# Shaping a nanobody against a Bacteroides DUF4999 protein

The surface this nanobody covers is a patchwork of loops, strand edges and a short helix, where exposed aromatic rings lie among polar side chains. It belongs to a DUF4999 domain-containing protein from Bacteroides, possibly shown here as a single domain.

Target sequence: MSAMIPFFSSCSDDDSVNEWDMSYVSLLPADYLRPTPSFTLKHVEEEGIEGSVEFQFMATTQKAVAQDINVNIDATCDGISADKINLTSKTAVIKANATASEPITLSITDWDELESIKGEANYTLRIKITGIESTATDVANAAYYQEIVLKISKSAERKKENVLLTNAKDWIFTFMEGVENPESNSVRRNRKQ

Starting nanobody: QVQLVESGGGLVQAGGSLRLSCAASGSDFFPLEMGWYRQAPGKQREVVATSFFDGYTKYADSVKGRFTISRDNDKNTVDLQMNNLKPEDTADYYCRARVIGENGTTEDYWGQGTQVTVSS

The predicted pose of the binder on its target:
């Protein structure tokens, strides 16, 4: 910024703040060299849901400032209660003269709410900046934040059942597929063929 | 290391249009910010427009409404559409990328520039 820049060259309602002097905060996946992941849950009927969400991200700024920046963060997902969405912190701190915070981990491992929901479903998890606090005067408290959007897919699988082997053809079919342990006391395979 | 390749400069009459393009290439980098700067003869280099990886854009006041920056994160390109060009837009135009590398450090890379001349 220079005091030599004329005030009257600005056409915006920006009183005296030069947008080029402002630092903007964004969220960046910690593994920023790879595509943002999506997550798949496997719901086996009457057995439960397998899978987990674990995702690391950090707060970043394109221009370091001379003071700490405290970045308040929240995560939401329609259809999943907030107490199931764990963040290792709801505040990311970009230290003075740094351009990134330490990573924050988001995790979801408890899927009890989804066990009664049958079939396939899709969920959208959103990680947002909810506030920025700093003593710096060159940090935007801006409407320009981007959210991180993560997709979670729940697939549905039917439980395989054992069937009793009743003749040599059934036994040969089962053995040739290599699939059905005919197994415990009563051979747990569903008879279907 | 990152390399920036610029194209699209040239001579145009006042009121005309040009489109500048810049592509970043290299390994193990993420462009946090890509943008365009310009330097007229005898003047300091000044920012024209930038685009951040999250989609936010900024423009110098002198080009707002006339220039449009666009970015393709998949191709690591940034384009500058320049409309209603004026003689005062005559300058060398430089692509800049601020990147974060494999070890988390940020670095600036610059293109070699492309000349834009606007005649009246």
């Amino acid at each position: 910024m220079s005091a030599m820049i004329p005030f009257f060259s600005s056409c915006s309602d920006d009183d005296s703040v030069n947008e080029w002097d402002m630092s903007y905060v964004s969220l960046l996946p910690a593994d920023y060299l790879r595509p943002t992941p999506s997550f798949t849950l496997k719901h086996v009927e009457e057995e439960g849901i397998e899978g987990s969400v674990e995702f690391q991200f950090m707060a970043t700024t394109q221009k370091a400032v001379a003071q700490d920046i405290n970045v308040n963060i929240d995560a939401t997902c329609d259809g999943i209660s907030a107490d199931k969405i764990n963040l290792t912190s709801k505040t990311a701190v970009i230290k003075a003269n740094a351009t990134a915070s330490e990573p924050i981990t988001l995790s979801i491992t408890d899927w009890d709410e989804l066990e009664s929901i049958k079939g396939e479903a899709n969920y959208t998890l959103r990680i947002k900046i909810t506030g920025i606090e700093s003593t710096a005067t060159d940090v935007a408290n801006a409407a320009y934040y981007q959210e991180i959007v993560l997709k979670i897919s729940k697939s549905a699988e039917r439980k395989k059942e054992n069937v009793l082997l009743t003749n040599a053809k059934d036994w040969i079919f089962t053995f040739m597929e290599g699939v059905e342990n005919p197994e415990s006391n009563s051979v747990r395979r569903n008879r279907k063929q | 290391q990152v390399q920036l390749v610029e194209s699209g400069g040239g001579l145009v009459q006042a009121g005309g249009s040009l489109r500048l393009s810049c592509a970043a290439s290299g390994s193990d980098f993420f462009p946090l910010e890509m943008g365009w700067y310009r330097q007229a003869p005898g003047k300091q280099r000044e920012v024209v427009a930038t685009s951040f990886f999250d989609g936010y854009t900024k423009y110098a006041d002198s080009v707002k409404g006339r220039f449009t920056i666009s970015r393709d994160n998949d191709k690591n390109t940034v384009d500058l559409q320049m409309n209603n060009l004026k003689p005062e837009d005559t300058a060398d135009y430089y692509c800049r990328a601020r990147v974060i590398g494999e070890n988390g450090t940020t670095e600036d890379y610059w293109g070699q520039g492309t000349q834009v001349t606007v005649s009246s």

Both chains are numbered sequentially, without an antibody numbering scheme. All complexes are computer models, and every binding outcome is a prediction drawn from them.

Initially, the binder's CDR1 loop touches target Leu28 and Tyr32, CDR2 spreads from Glu19 and Trp20 across Tyr24 and Ser26 to Gln146, and CDR3 reaches Tyr32 and Gln62. Each candidate changes the binder and is compared with the best design so far, at first this starting nanobody.

## 1. Candidate F52Y/E102Q

With F52Y/E102Q, predicted binding is much weaker. Binder Phe52 in CDR2 originally rests against target Gln62, while Glu102 in CDR3 grazes Tyr32 and Leu33. The candidate cannot be placed reliably, so the cause is unclear, and the starting design stays.

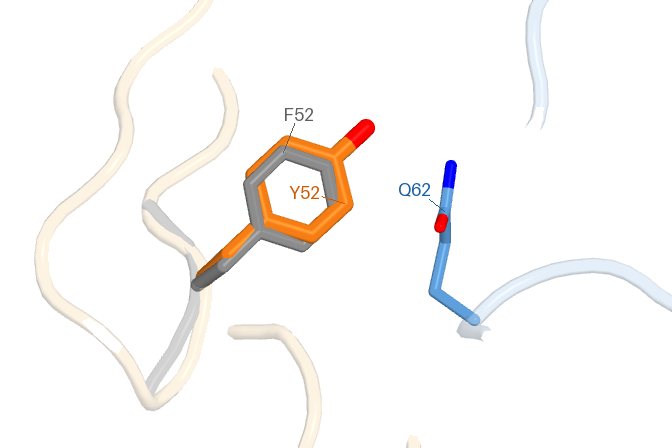
F52Y near target Gln62, overlaid on the earlier pose, with the old side chain gray, the new one orange and the target blue. Each close-up shows one of several predicted models, with close polar atoms joined by dashes; the description keeps to bonds found in a majority of the models.

## 2. Candidate D28Y/Y56I/E102W

D28Y/Y56I/E102W is predicted to be strongly deleterious and is dropped. Binder Asp28 and Glu102 are peripheral, but Tyr56 hydrogen-bonds to target Tyr24 and lies against Tyr144. Losing its ring and hydroxyl is a plausible cause, though the new pose is too uncertain to tell.

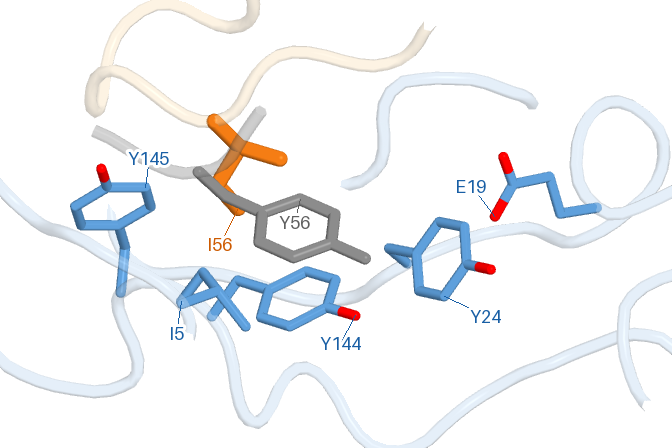
Y56I with target Glu19, Tyr24, Tyr144 and Tyr145.

## 3. Candidate L32I/G55L

Predicted binding is far weaker for L32I/G55L, which is discarded. Binder Leu32 in CDR1 only brushes target Leu28, Gly55 has no lasting contact, and no trustworthy pose emerges. Contacts offer no explanation, although replacing glycine can strain a turn.

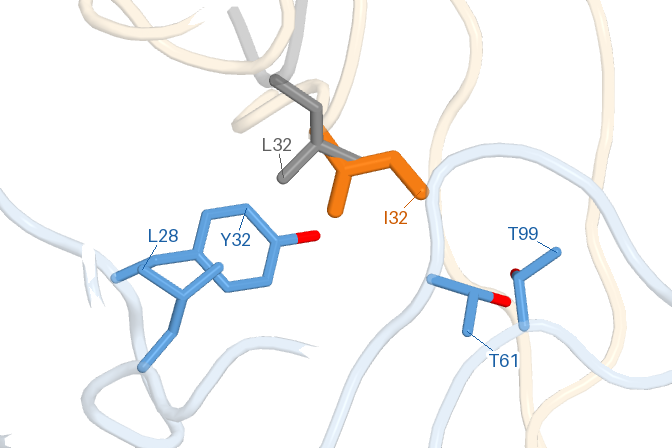
L32I with target Leu28, Tyr32, Thr61 and Thr99.

## 4. Candidate E33M/E102R/G104R

E33M/E102R/G104R is predicted to be beneficial. Binder Met33 settles against target Gln62, which glutamate only skimmed. Arg104 lies along target Tyr32, Met58 and Pro103 and hydrogen-bonds to Tyr32 through its backbone, whereas glycine hardly touched. Arg102 remains marginal.

Longer side chains probably fill unused space, and trading two acids for two bases may suit this acidic target. The pose also shifts, so no single change earns the credit. All three are kept.

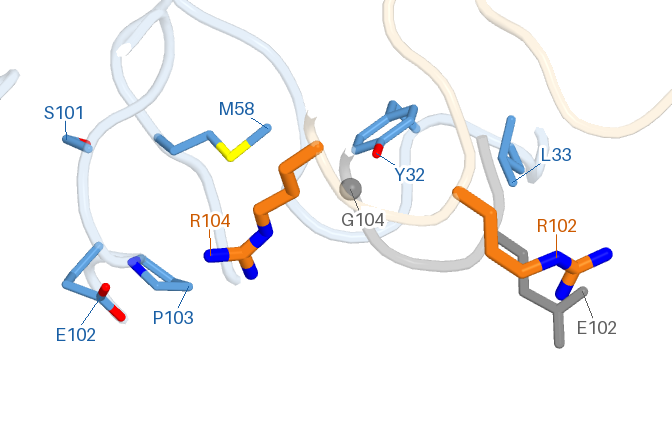
G104R and E102R with target Tyr32, Leu33, Met58 and Pro103.

## 5. Candidate P31A/T105N

P31A/T105N makes predicted binding stronger, and both changes carry forward. Binder position 31 stays out of contact, and Asn105 gains just a light touch on target Thr99. The benefit may be indirect: the binder repositions, bringing its Met33 onto target Glu19 and Trp20 and its framework Tyr37 onto Trp20, while giving up contacts with Val17 and Asn18.

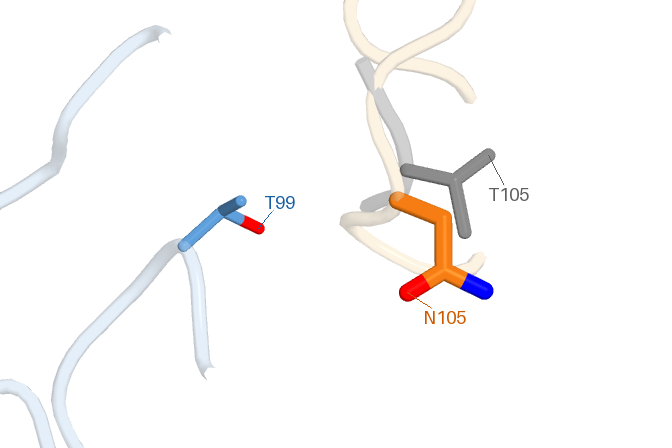
T105N beside target Thr99.

## 6. Candidate D54Y/T106I

For D54Y/T106I, predicted binding is stronger, making this the best design so far. Binder Tyr54 covers target Ser26 as well as Gln146, which aspartate already touched. Ile106 keeps threonine's contacts with target Gln62 and Thr99. Both changes plausibly bury more nonpolar surface, outweighing losses such as binder Arg98's hydrogen bond to Gln62.

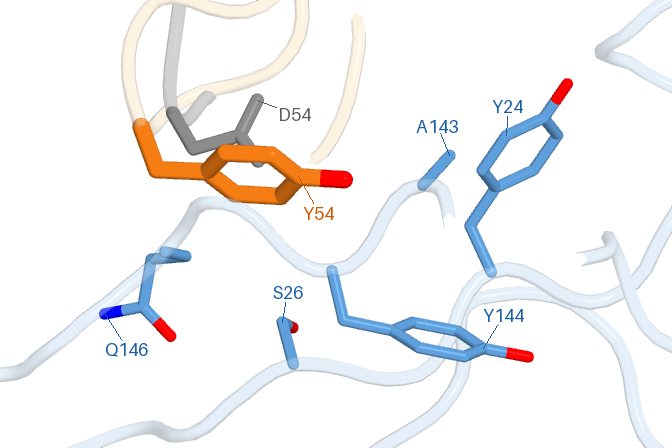
D54Y with target Tyr24, Ser26 and Gln146.

## 7. Candidate D28N/F52M/Y56S

D28N/F52M/Y56S is predicted to be highly deleterious and is set aside. Binder position 28 stays peripheral. Met52 keeps target Tyr24 but loses Glu19, and Ser56 merely grazes Tyr144 where tyrosine lay against Tyr24 and Tyr145. Removing two rings likely leaves this aromatic patch poorly covered.

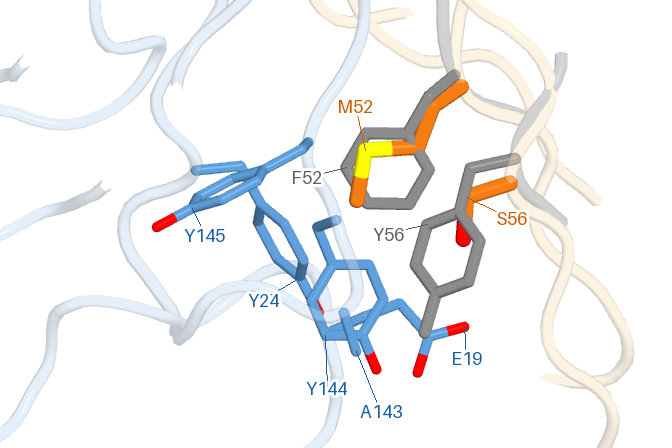
Y56S and F52M with target Glu19, Tyr24, Tyr144 and Tyr145.

## 8. Candidate F52N/N103I

Predicted binding is much weaker with F52N/N103I, so neither is kept. Binder Asn52 abandons target Glu19 and Tyr24 and scarcely reaches Gln146, while position 103 still only brushes Tyr32. A small amide probably cannot replace the phenyl ring's broad contact.

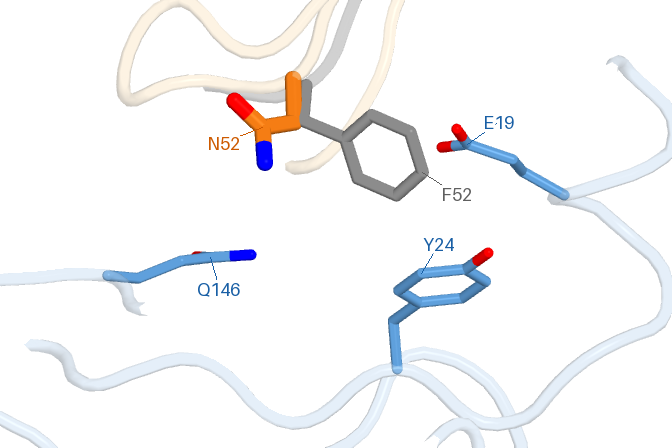
F52N with target Glu19, Tyr24 and Gln146.

## 9. Candidate Y54D/R96K

Y54D/R96K gives far weaker predicted binding and is rejected. Restoring binder Asp54 forfeits contact with target Ser26, and Lys96 in CDR3 leaves Trp20, perhaps because it lacks arginine's flat guanidinium group. As the pose moves, binder Met33 also loses target Glu19, Trp20 and Gln62.

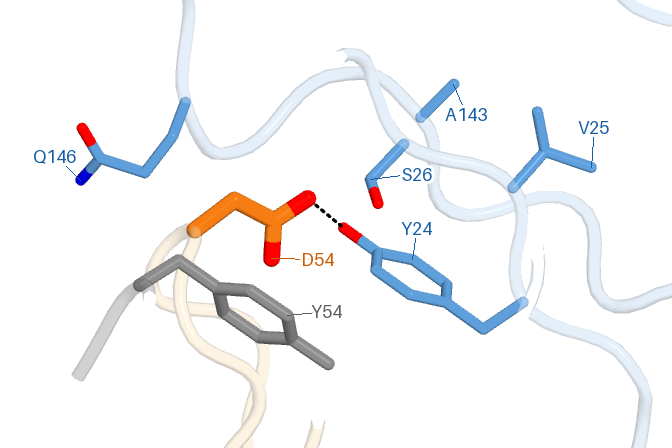
Y54D with target Tyr24, Ser26 and Gln146.

## 10. Candidate D28E/L32V

D28E/L32V is predicted to be strongly deleterious and goes no further. Binder Glu28 remains at the rim, but Val32 meets target Leu28 instead of Gln62, and neighboring Met33 loses Trp20 and Gln62. Both candidates with a beta-branched residue at position 32 fare poorly, suggesting that leucine's shape helps seat CDR1.

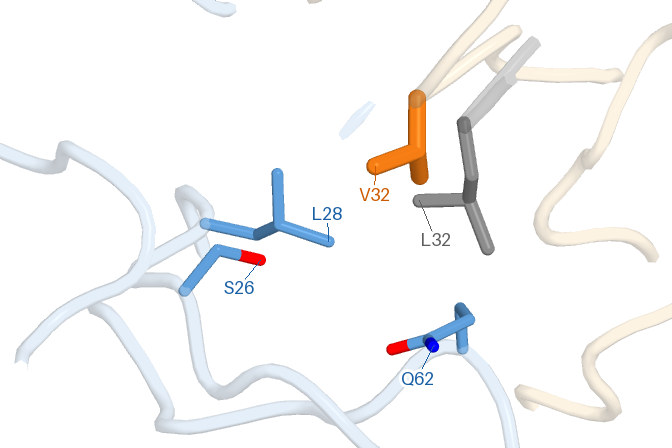
L32V with target Ser26, Leu28 and Gln62.

## 11. Candidate F52V/A97V

With F52V/A97V, predicted binding is weaker, and the pair is dropped. Binder Val52 keeps target Tyr24 but swaps Glu19 for Gln62, and Val97 loses alanine's faint contact with Trp20. The shifted pose pulls binder Met33 from its partners, which may contribute.

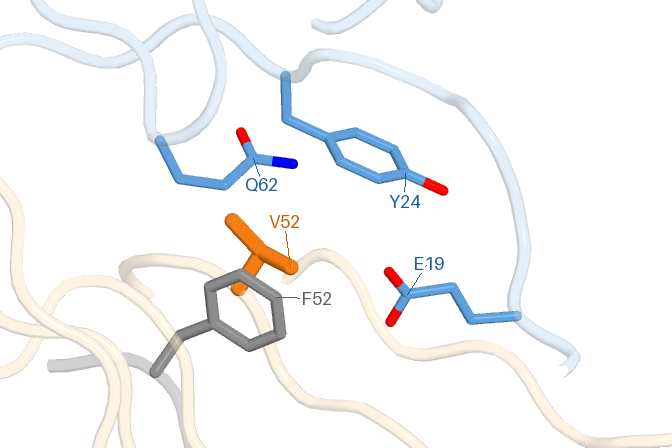
F52V with target Glu19, Tyr24 and Gln62.

## 12. Candidate F30R/K58Y

F30R/K58Y is predicted to be severely deleterious and is not retained. It removes binder Phe30 from the nonpolar target Leu28, and positive Lys58 from negative Glu19. Either loss could matter, but there is no dependable model of the new contacts.

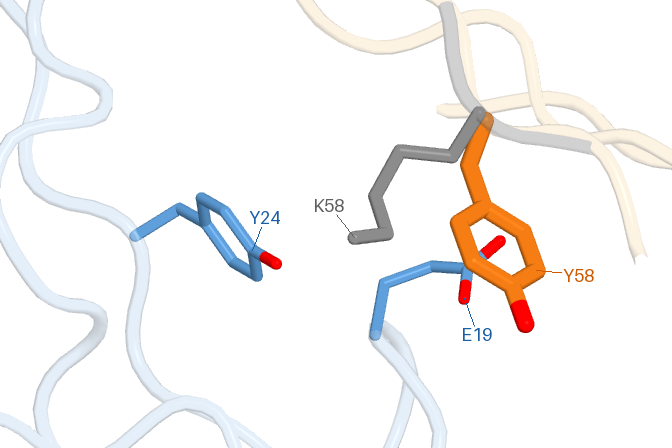
K58Y overlaid on the earlier pose, near target Glu19 and Tyr24.

## 13. Candidate Y54L/I100D

Predicted binding is much weaker for Y54L/I100D, which is discarded. Binder Leu54 loses target Ser26 and Gln146, suggesting that hydrophobicity alone is insufficient there. Asp100 in CDR3 keeps isoleucine's contact with target Tyr32 and adds a hydrogen bond, but binder Gly101 loses its own bond to that residue.

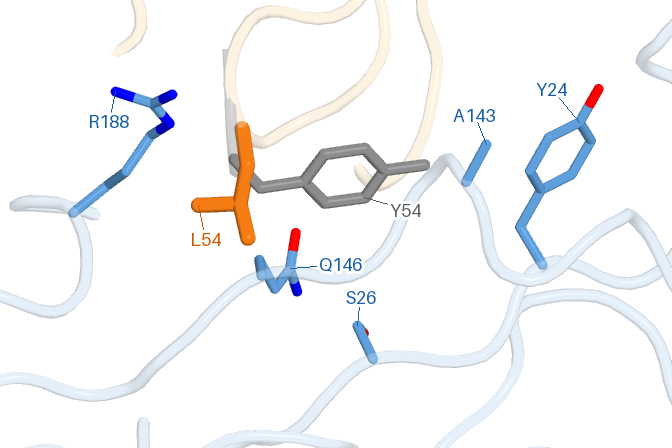
Y54L with target Tyr24, Ser26 and Gln146.

## 14. Candidate F52V/K58H

F52V/K58H is predicted to be deleterious, so the best design so far stands. Binder Val52 holds only target Tyr24, and the shorter, mostly neutral His58 makes no lasting contact. Both thus release target Glu19, a likely cost. Both Val52 candidates suffer less than those with Met52 or Asn52, but differing companion changes prevent a ranking.

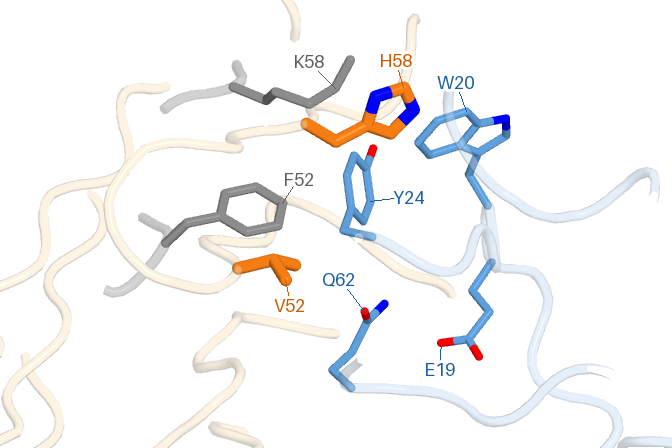
F52V and K58H with target Glu19, Trp20, Tyr24 and Gln62.

## 15. Candidate Y54R/I100T

Y54R/I100T makes predicted binding far weaker and is rejected. Binder Arg54 leaves target Ser26 and Gln146 for Tyr145, forming a hydrogen bond through its own backbone. Thr100 only skims target Leu28 and Tyr32. The new bond apparently cannot repay the lost packing.

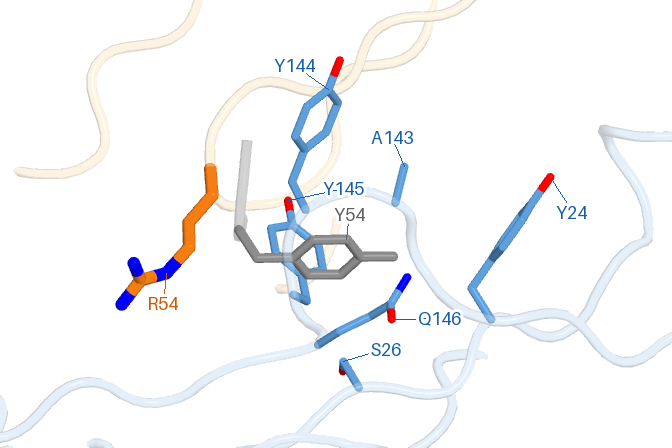
Y54R with target Ser26, Tyr145 and Gln146.

## 16. Candidate D28I/Y56V/R96L

D28I/Y56V/R96L is predicted to be highly deleterious and is dropped. Besides altering peripheral Asp28, it takes binder Tyr56 from target Tyr24 and Tyr145, and Arg96 from Trp20. Aliphatic groups may substitute poorly against these rings, though no reliable pose is available to confirm this.

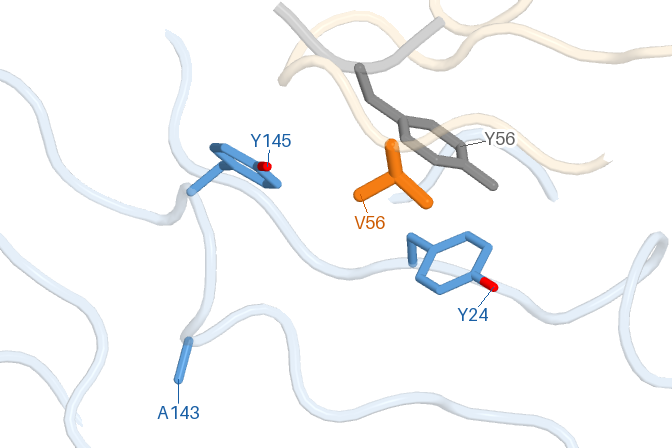
Y56V with target Tyr24, Ala143 and Tyr145.

## 17. Candidate T50S/N103S

T50S/N103S is predicted to be neutral and is not adopted. Binder Ser50 in CDR2 preserves threonine's hydrogen bonds to target Glu19 and Trp20, despite less packing on Trp20, and position 103 still grazes Tyr32. The hydroxyl seems more important than the methyl.

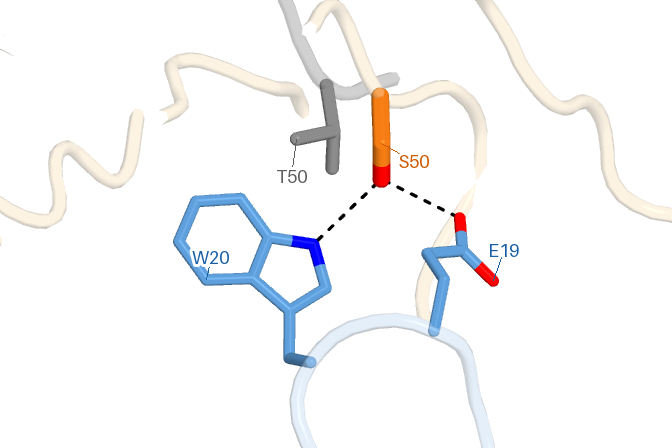
T50S with target Glu19 and Trp20.

## 18. Candidate G101D/R102S

Predicted binding is essentially unchanged by G101D/R102S, and neither is carried forward. Binder Asp101 keeps glycine's hydrogen bond to target Tyr32, which uses the backbone and needs no side chain. Ser102 loosens arginine's contact with target Leu33 at little apparent cost.

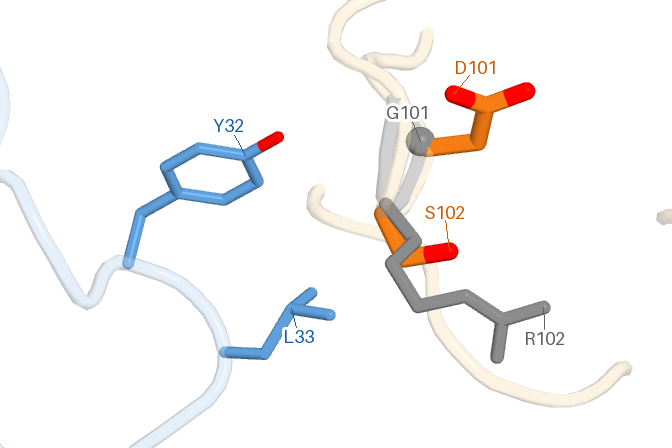
R102S and G101D with target Tyr32 and Leu33.

## What this target wants from a binder

The best design overall is candidate 6, carrying P31A/E33M/D54Y/E102R/G104R/T105N/T106I. Its predicted binding is much stronger than the starting nanobody's, and its interface is modeled with confidence.

Final sequence: QVQLVESGGGLVQAGGSLRLSCAASGSDFFALMMGWYRQAPGKQREVVATSFFYGYTKYADSVKGRFTISRDNDKNTVDLQMNNLKPEDTADYYCRARVIGRNRNIEDYWGQGTQVTVSS

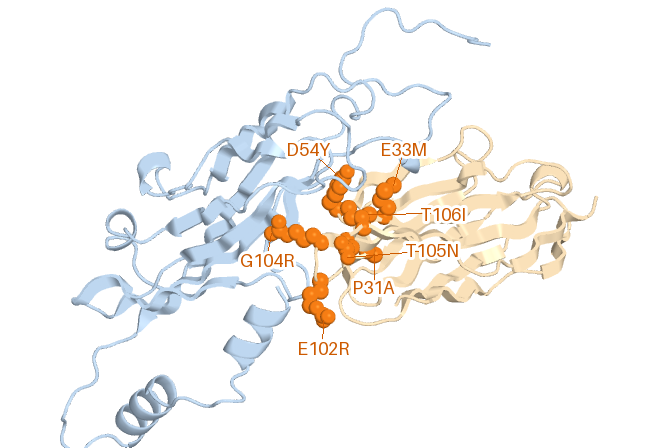
The final complex, with the target pale blue, the binder pale orange and side chains differing from the start as orange spheres.

Because changes always come in groups, individual preferences are inferences. The predictions favor an aromatic CDR2: Phe52 and Tyr56 against target Tyr24, and Phe53 and Tyr54 over Ser26 and Gln146. Around target Glu19 and Trp20, they favor the binder's flexible Met33, a small hydroxyl at position 50, and positive Lys58 and Arg96.

Elsewhere, the favored arrangement puts nonpolar Phe30 on target Leu28, Leu32 and Ile106 on Gln62, and Ile100 and the long Arg104 on Tyr32. Binder positions 101 to 103 appear more tolerant.

The predictions argue against stripping rings from CDR2, beta-branching at position 32, polar residues at position 100, and giving up broad packing for a single hydrogen bond.